The surface this binder covers on its target, an SMI1/KNR4 family protein from Pseudoteredinibacter, consists of a helix rich in acidic residues, a hydrophobic loop just after it, and a few charged and polar side chains from other loops.

Here is the target: MALNEDFEEVLEALQEIAERVPVPLDLPEHDDLVDIEEAILLPIPPIYRDFLLHASDLIIGSLEPATAADPSSHSYLADMAPEAWQRGLSRELLPICPCPEGYYAVNQDDEIVLWHFDGNTEEAAESIWHWARDIWANS

And here is the starting design, a 64-residue minibinder: NSNLSPEELKRRVYEALAEYGKKHPEFAAILARLFEDYRKRYFDKGDDARFSAIARKYLKFLNA

Folding the sequences together gives this model.
């Protein structure tokens, strides 16, 4: 599926700043995302799905968002989600990235919150692409 | 319960979704639509093992 034109500009900017590494990460296939949804029993909302398909191979700054291609990765979404839920993240939210304070997470409307380990939740971004542009790119 | 048939597991998931939906109607609807995809993909195609595994995951969450 083609990426939204507005988000395509964000992706290009992220790619320009991404770290080059000797063993690059892989992007998932659509079937990898089906496997994750079956494991966690929660739909991946469409904008987050597009991010995973196009940008989850990028390494930027200090934040390590979820990945979807390699089940053995420490950042694999199907492992991250149950871990975040066990720590107290609402079962209705899907994590996108751990941080020192808690987790950035997405609701089923593709809106991003920051859930703190102390239980506080605050709005963080309109979508994961806005989060990537404004927060991830500056981490 | 390993002795439950896929048909009985299916029925129990629908019952659990209805009960869960009394407090969480919007989220229950999302989970129900996802469950319908698994019914079509596995139960309707005779993949009883895969369907039963998924149904048991649903019951574990919904009855927690």
């Amino acid at each position: 599926m083609a990426l939204n034109e507005d988000f395509e500009e964000v992706l290009e900017a992220l790619q320009e700043i991404a770290e080059r590494v000797p063993v690059p990460l892989d992007l998932p296939e659509h079937d990898d995302l089906v496997d994750i949804e079956e494991a966690i029993l929660l739909p991946i909302p469409p904008i987050y799905r597009d991010f995973l398909l196009h940008a989850s191979d990028l390494i930027i700054g200090s934040l390590e968002p979820a990945t979807a291609a390699d089940p053995s990765s420490h950042s694999y979404l199907a492992d991250m989600a149950p871990e975040a839920w066990q720590r107290g993240l609402s079962r209705e939210l899907l994590p996108i990235c751990p941080c020192p304070e808690g987790y950035y997470a997405v609701n089923q409307d593709d809106e991003i919150v920051l859930w703190h380990f102390d239980g506080n939740t605050e709005e963080a971004a309109e979508s994961i692409w806005h989060w990537a542009r404004d927060i991830w790119a500056n981490s | 319960n390993s002795n439950l048939s896929p048909e009985e597991l299916k029925r129990r998931v629908y019952e659990a979704l209805a009960e869960y939906g009394k407090k969480h109607p919007e989220f229950a609807a999302i989970l129900a639509r996802l469950f319908e995809d698994y019914r079509k993909r596995y139960f309707d195609k005779g993949d009883d093992a895969r369907f039963s595994a998924i149904a048991r995951k649903y019951l574990k969450f919904l009855n927690a």

On the target, the helix carries V34, D35, E37, E38 and A39, the hydrophobic loop carries L41, L42 and P43, and the other loops supply R91, E92 and Q108. The binder faces them with its second and third helices.

Nobody has measured binding here, and every structure and effect we discuss comes from a model that predicts structures. Each variant adds one binder mutation to the best design so far, which we call the reference, and is compared with it.

## Variant 1: Y20R

We begin in binder helix 1, where Y20, which has no lasting contact with the target, becomes arginine. The mutation is predicted to be neutral. Arginine finds no steady partner either, so we keep the reference.

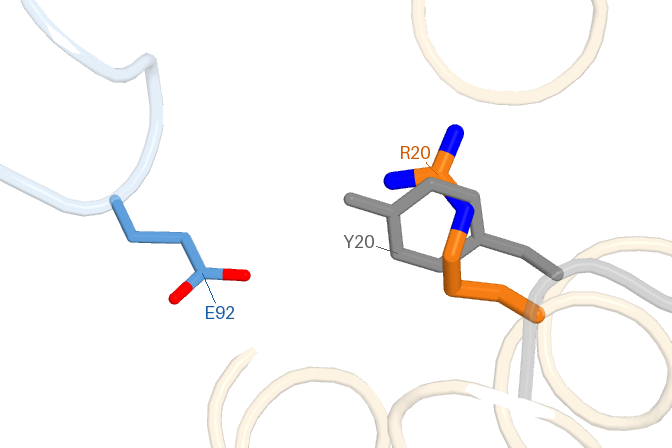
Y20R and target E92, with the old side chain gray, the new one orange and the target blue. Each close-up shows one of several predicted models, with close polar atoms joined by dashes; some don't hold up in repeat predictions, and the text doesn't count them.

## Variant 2: S2P

Proline replaces S2, a loop residue near the binder's N terminus and away from the target. Computed binding stays about level, probably because the proline is also outside the interface.

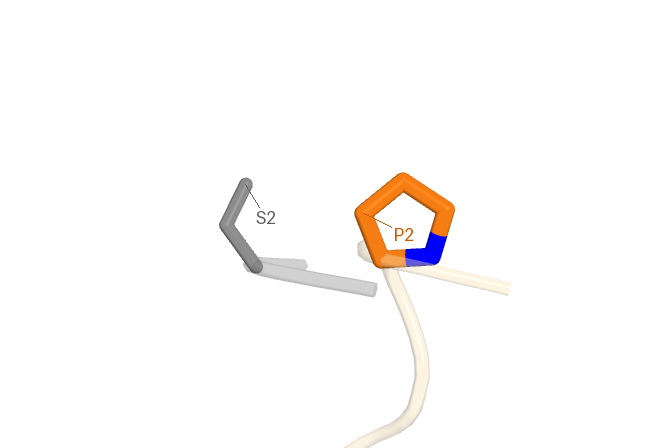
S2P, with no target residue near enough to draw.

## Variant 3: I30V

In helix 2, I30 rests against target P43 and Q108. Shortening it to valine makes little difference to the model. Valine keeps both contacts, so the extra carbon seems dispensable.

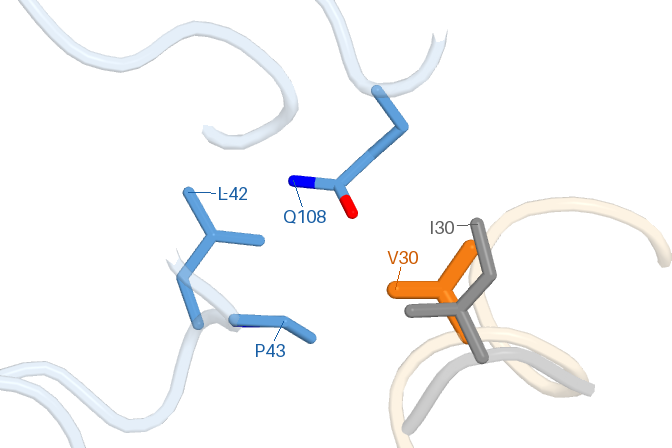
I30V beside target L42, P43 and Q108.

## Variant 4: Y38F

Y38, on helix 2, lies against target E38 and hydrogen-bonds to the backbone of target E37. Phenylalanine removes its hydroxyl. Computed binding goes up sharply, and this becomes the reference.

The ring now contacts both glutamates, and binder L34 reaches target E37, although binder R41 loses its salt bridge to target E38. Perhaps the hydroxyl's bond did not repay the cost of taking it out of water.

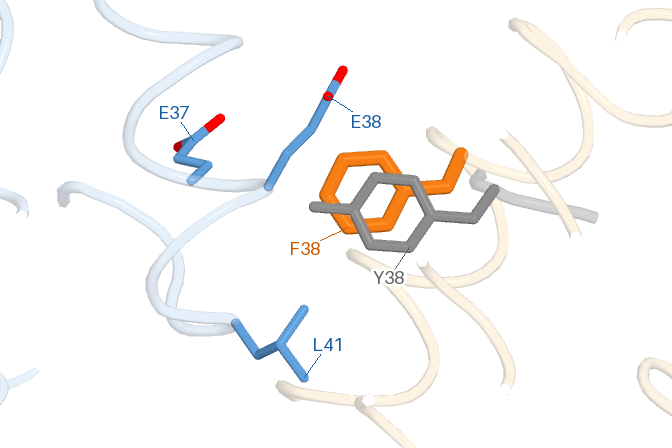
Y38F with target E37, E38 and L41.

## Variant 5: Y58F

We make the same exchange on helix 3, where Y58 leans on target L41. The modelled interface improves, and we carry F58 forward.

The ring still meets that leucine, and a wholly nonpolar side chain plausibly suits it better. Meanwhile, binder L34 loses target E37, and binder K57 loses a hydrogen bond to the backbone of target E38.

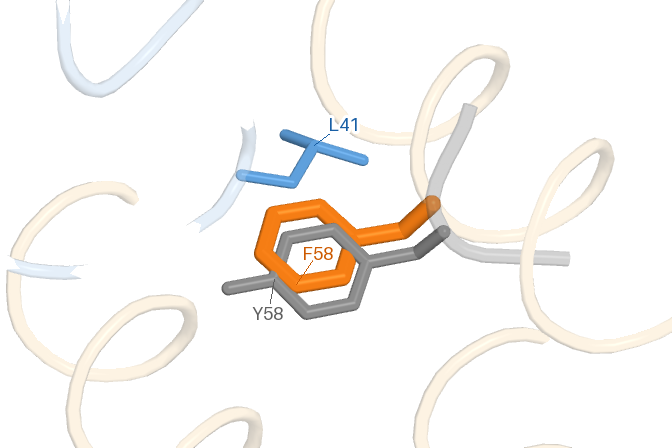
Y58F next to target L41.

## Variant 6: L31M

L31 on helix 2 only grazes target L41. With methionine there, the design is about as likely to bind, by the model. The contact remains marginal, and although binder L34 regains target E37, the reference stands.

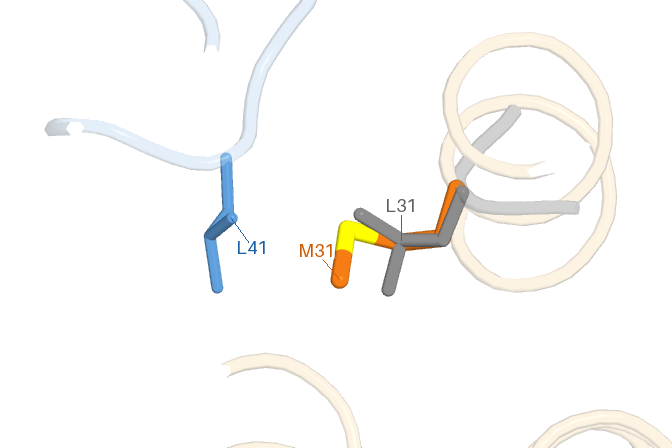
L31M near target L41.

## Variant 7: K57N

K57 on helix 3 lies along target L41, and we swap it for asparagine. This is expected to hurt. Asparagine hardly reaches the leucine, suggesting that lysine's long hydrocarbon stem provides useful packing.

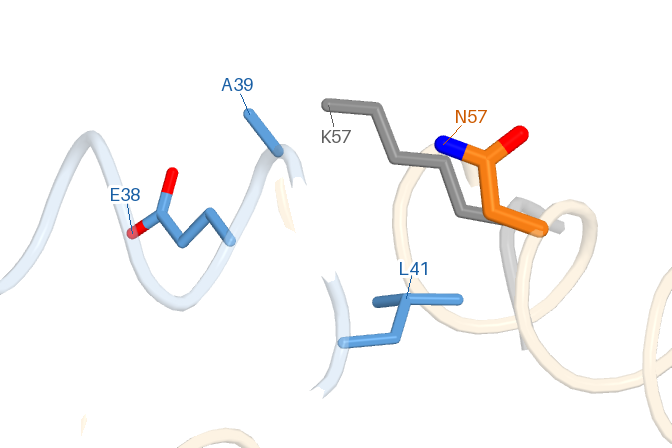
K57N with target E38, A39 and L41.

## Variant 8: L34M

L34, in helix 2, nestles against target L41, L42 and P43. When it becomes methionine, computed binding goes down steeply.

Methionine keeps all three partners and adds target E37, so the contacts alone don't explain the loss. Leucine's branched, less flexible shape may fit this loop better.

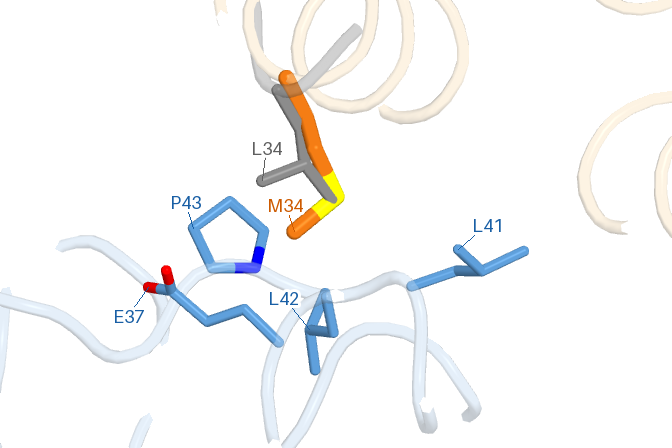
L34M among target E37, L41, L42 and P43.

## Variant 9: F27T

Threonine takes the place of F27, whose ring extends from helix 2 over target L42, R91 and E92. The mutation is predicted to be deleterious.

Threonine hydrogen-bonds to target E92, and binder L31 settles onto target L41, but these apparently cannot replace the ring's nonpolar packing.

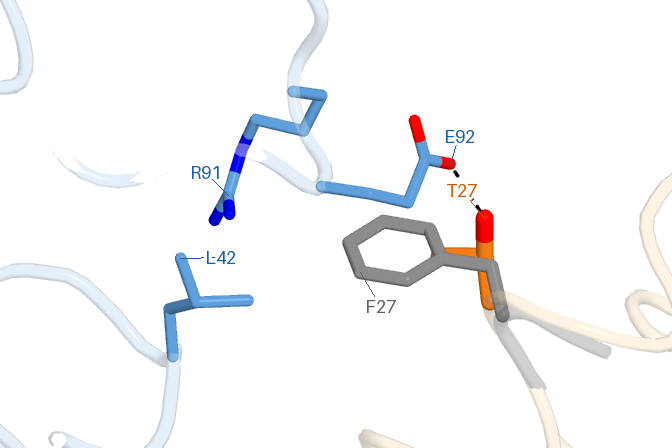
F27T facing target L42, R91 and E92.

## Variant 10: I54P

I54 sits within helix 3, against target E38, and here it becomes proline. The design is far less likely to bind, by the model, which cannot place it reliably on the target. Proline lacks a backbone amide hydrogen and probably disrupts the helix.

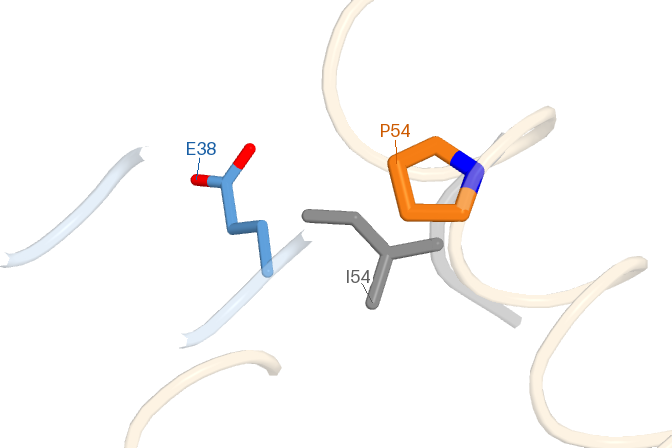
I54P superimposed on the earlier design's pose, with target E38.

## Variant 11: I54R

Now arginine replaces the same isoleucine, opposite the negative charge of target E38. The modelled interface deteriorates.

Arginine does form a salt bridge with that glutamate, and binder K57 gains hydrogen bonds to the target backbone. But binder R50 loses its salt bridges to target D35 and E38, and binder F38 loses target E37. The new pairing seems to displace more than it adds.

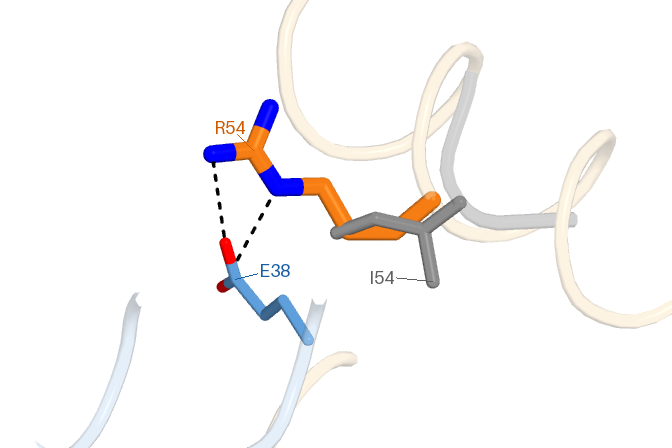
I54R opposite target E38.

## Variant 12: I54H

What about histidine in place of I54, again against target E38? It is expected to hurt badly.

Histidine touches and hydrogen-bonds to the glutamate, which also gains bonds from binder R41 and K57. Yet binder R50 again loses both salt bridges, and binder F38 trades target E37 for L41. A compact nonpolar residue may best preserve the surrounding arrangement.

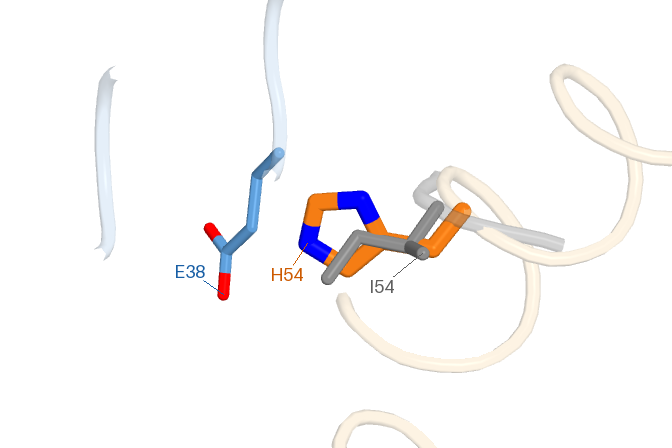
I54H alongside target E38.

## Variant 13: L31W

We return to L31 on helix 2, with its glancing touch on target L41, and put in tryptophan. Computed binding falls a long way.

Tryptophan hydrogen-bonds to that leucine's backbone and presses on target L42 and E92, while binder F27 loses target L42 and R91. The bulky ring probably crowds out its neighbour.

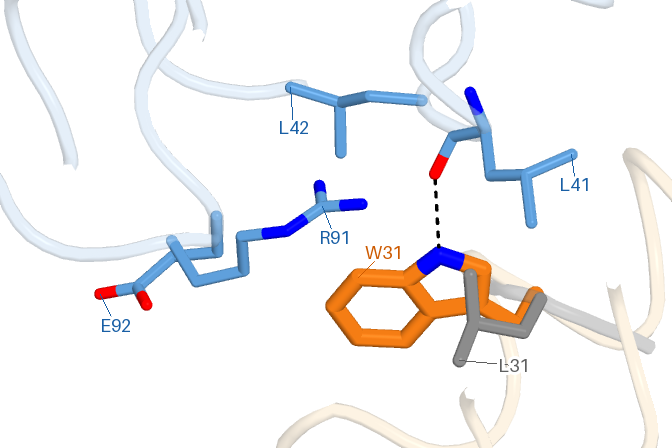
L31W amid target L41, L42, R91 and E92.

## Variant 14: D37Y

Binder D37, on helix 2, has no stable partner on the target. Changing it to tyrosine is expected neither to help nor to hurt. The ring reaches target V34, but that contact appears to add little, and we leave it behind.

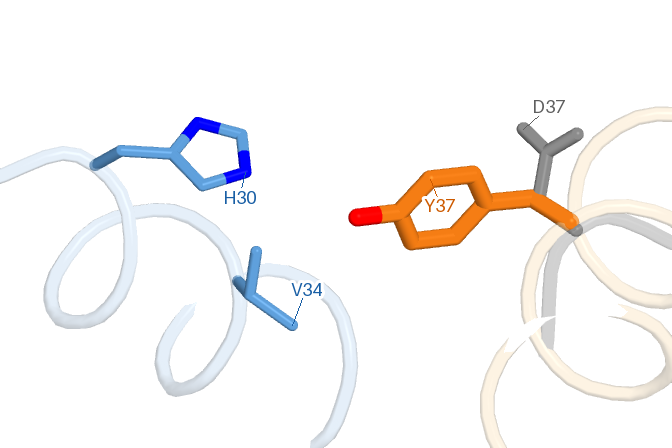
D37Y with target H30 and V34.

## Variant 15: K57A

Alanine trims away most of K57, the helix 3 side chain resting on target L41. By the model, binding becomes less likely. Like asparagine, alanine scarcely meets the leucine, which again points to a need for length.

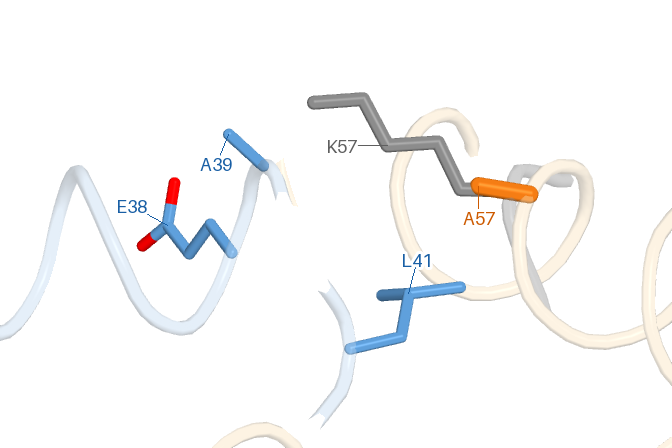
K57A near target E38, A39 and L41.

## Variant 16: R41W

Binder R41, on helix 2, touches target V34 in the reference and now becomes tryptophan. The predicted effect is neutral. Tryptophan touches the same valine, and contacts regained by binder L34 and K57 bring no clear advantage, so arginine stays.

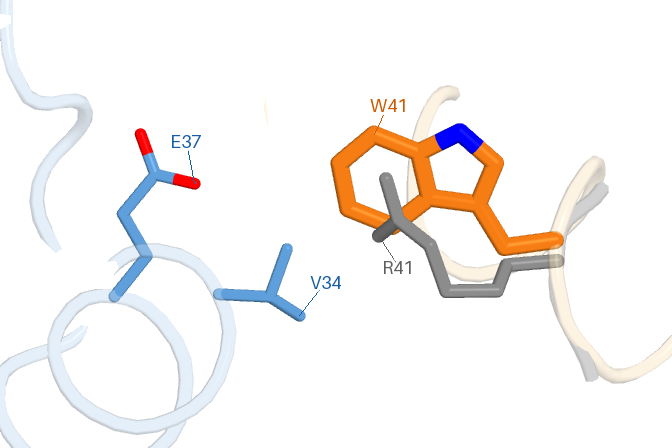
R41W beside target V34 and E37.

## Variant 17: F27L

Leucine replaces F27, the helix 2 residue covering target L42, R91 and E92. This is predicted to be beneficial, and it gives us a new reference.

Leucine keeps target R91 and E92 while releasing L42. Binder I30 gains target E92, and binder L31 gains target L41 as binder K57 loses it. Binder E26 also comes near the like charge of target E92. A smaller but still hydrophobic residue may let the helix settle well enough to outweigh these costs.

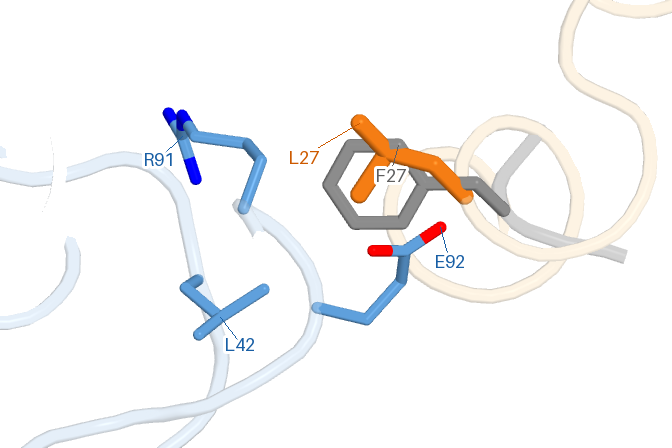
F27L with target L42, R91 and E92.

## Variant 18: F38R

F38 on helix 2 lies against target E37 and E38, and we exchange it for arginine. Computed binding goes up, so R38 joins the reference.

Arginine forms salt bridges with both glutamates, still rests on target E38, and hydrogen-bonds to the backbone of target V34. Its reach and positive charge probably suit this acidic helix. Elsewhere, binder R33 gains a hydrogen bond to target Q108, and binder R41 leaves target V34.

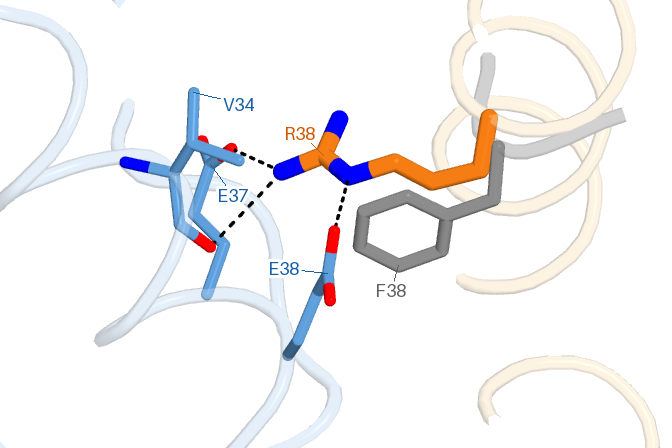
F38R facing target V34, E37 and E38.

## Variant 19: R38H

Histidine now replaces binder R38, which links target E37, E38 and the V34 backbone. The modelled interface deteriorates severely.

Histidine keeps only target E38, through packing and a hydrogen bond, while binder R41 returns to target V34. Being shorter and mostly uncharged, histidine presumably cannot bridge the two glutamates.

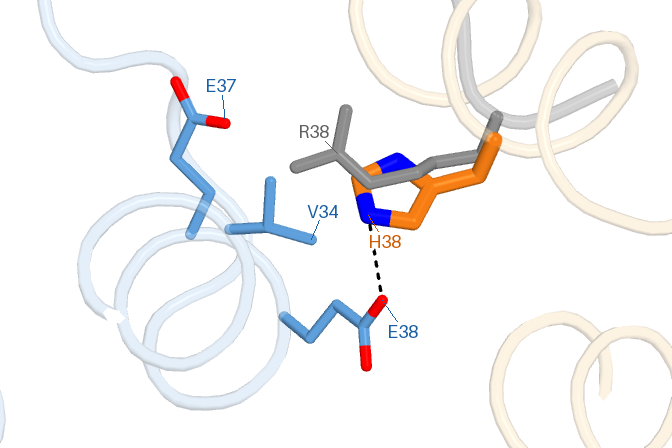
R38H with target V34, E37 and E38.

## What this target wants

The best design overall is variant 18, which carries F27L+Y38R+Y58F relative to the start. Its computed binding is far better than the starting design's, and the model is confident in its interface.

Here is its sequence: NSNLSPEELKRRVYEALAEYGKKHPELAAILARLFEDRRKRYFDKGDDARFSAIARKFLKFLNA

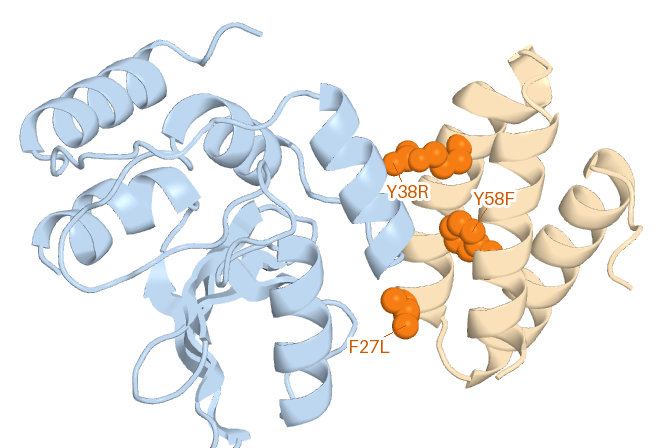
The whole final complex, with the target pale blue, the binder pale orange and the side chains changed by F27L+Y38R+Y58F as orange spheres.

Across the target's loops, the predictions favor hydrophobic side chains of the right size and shape. Binder L34 covers target L41, L42 and P43, while binder L31, F58, F61 and the long stem of K57 gather around target L41. Phenylalanine is preferred to tyrosine at binder position 58. Position 27, facing target R91 and E92, does best with leucine among the residues tried, and position 30 accepts isoleucine or valine.

At the acidic helix, the predictions favor arginine at binder position 38, where it reaches both target E37 and E38, with phenylalanine as second choice. Binder Y42 also hydrogen-bonds to target E38, though no variant tests it. Placement matters for charge, because position 54 faces the same glutamate and prefers isoleucine to arginine.

The model argues against proline at binder position 54, histidine at 38 or 54, methionine at 34, tryptophan at 31, threonine at 27 and short side chains at 57. Several of these add a hydrogen bond and still lower computed binding, so we should weigh each new contact against what it displaces.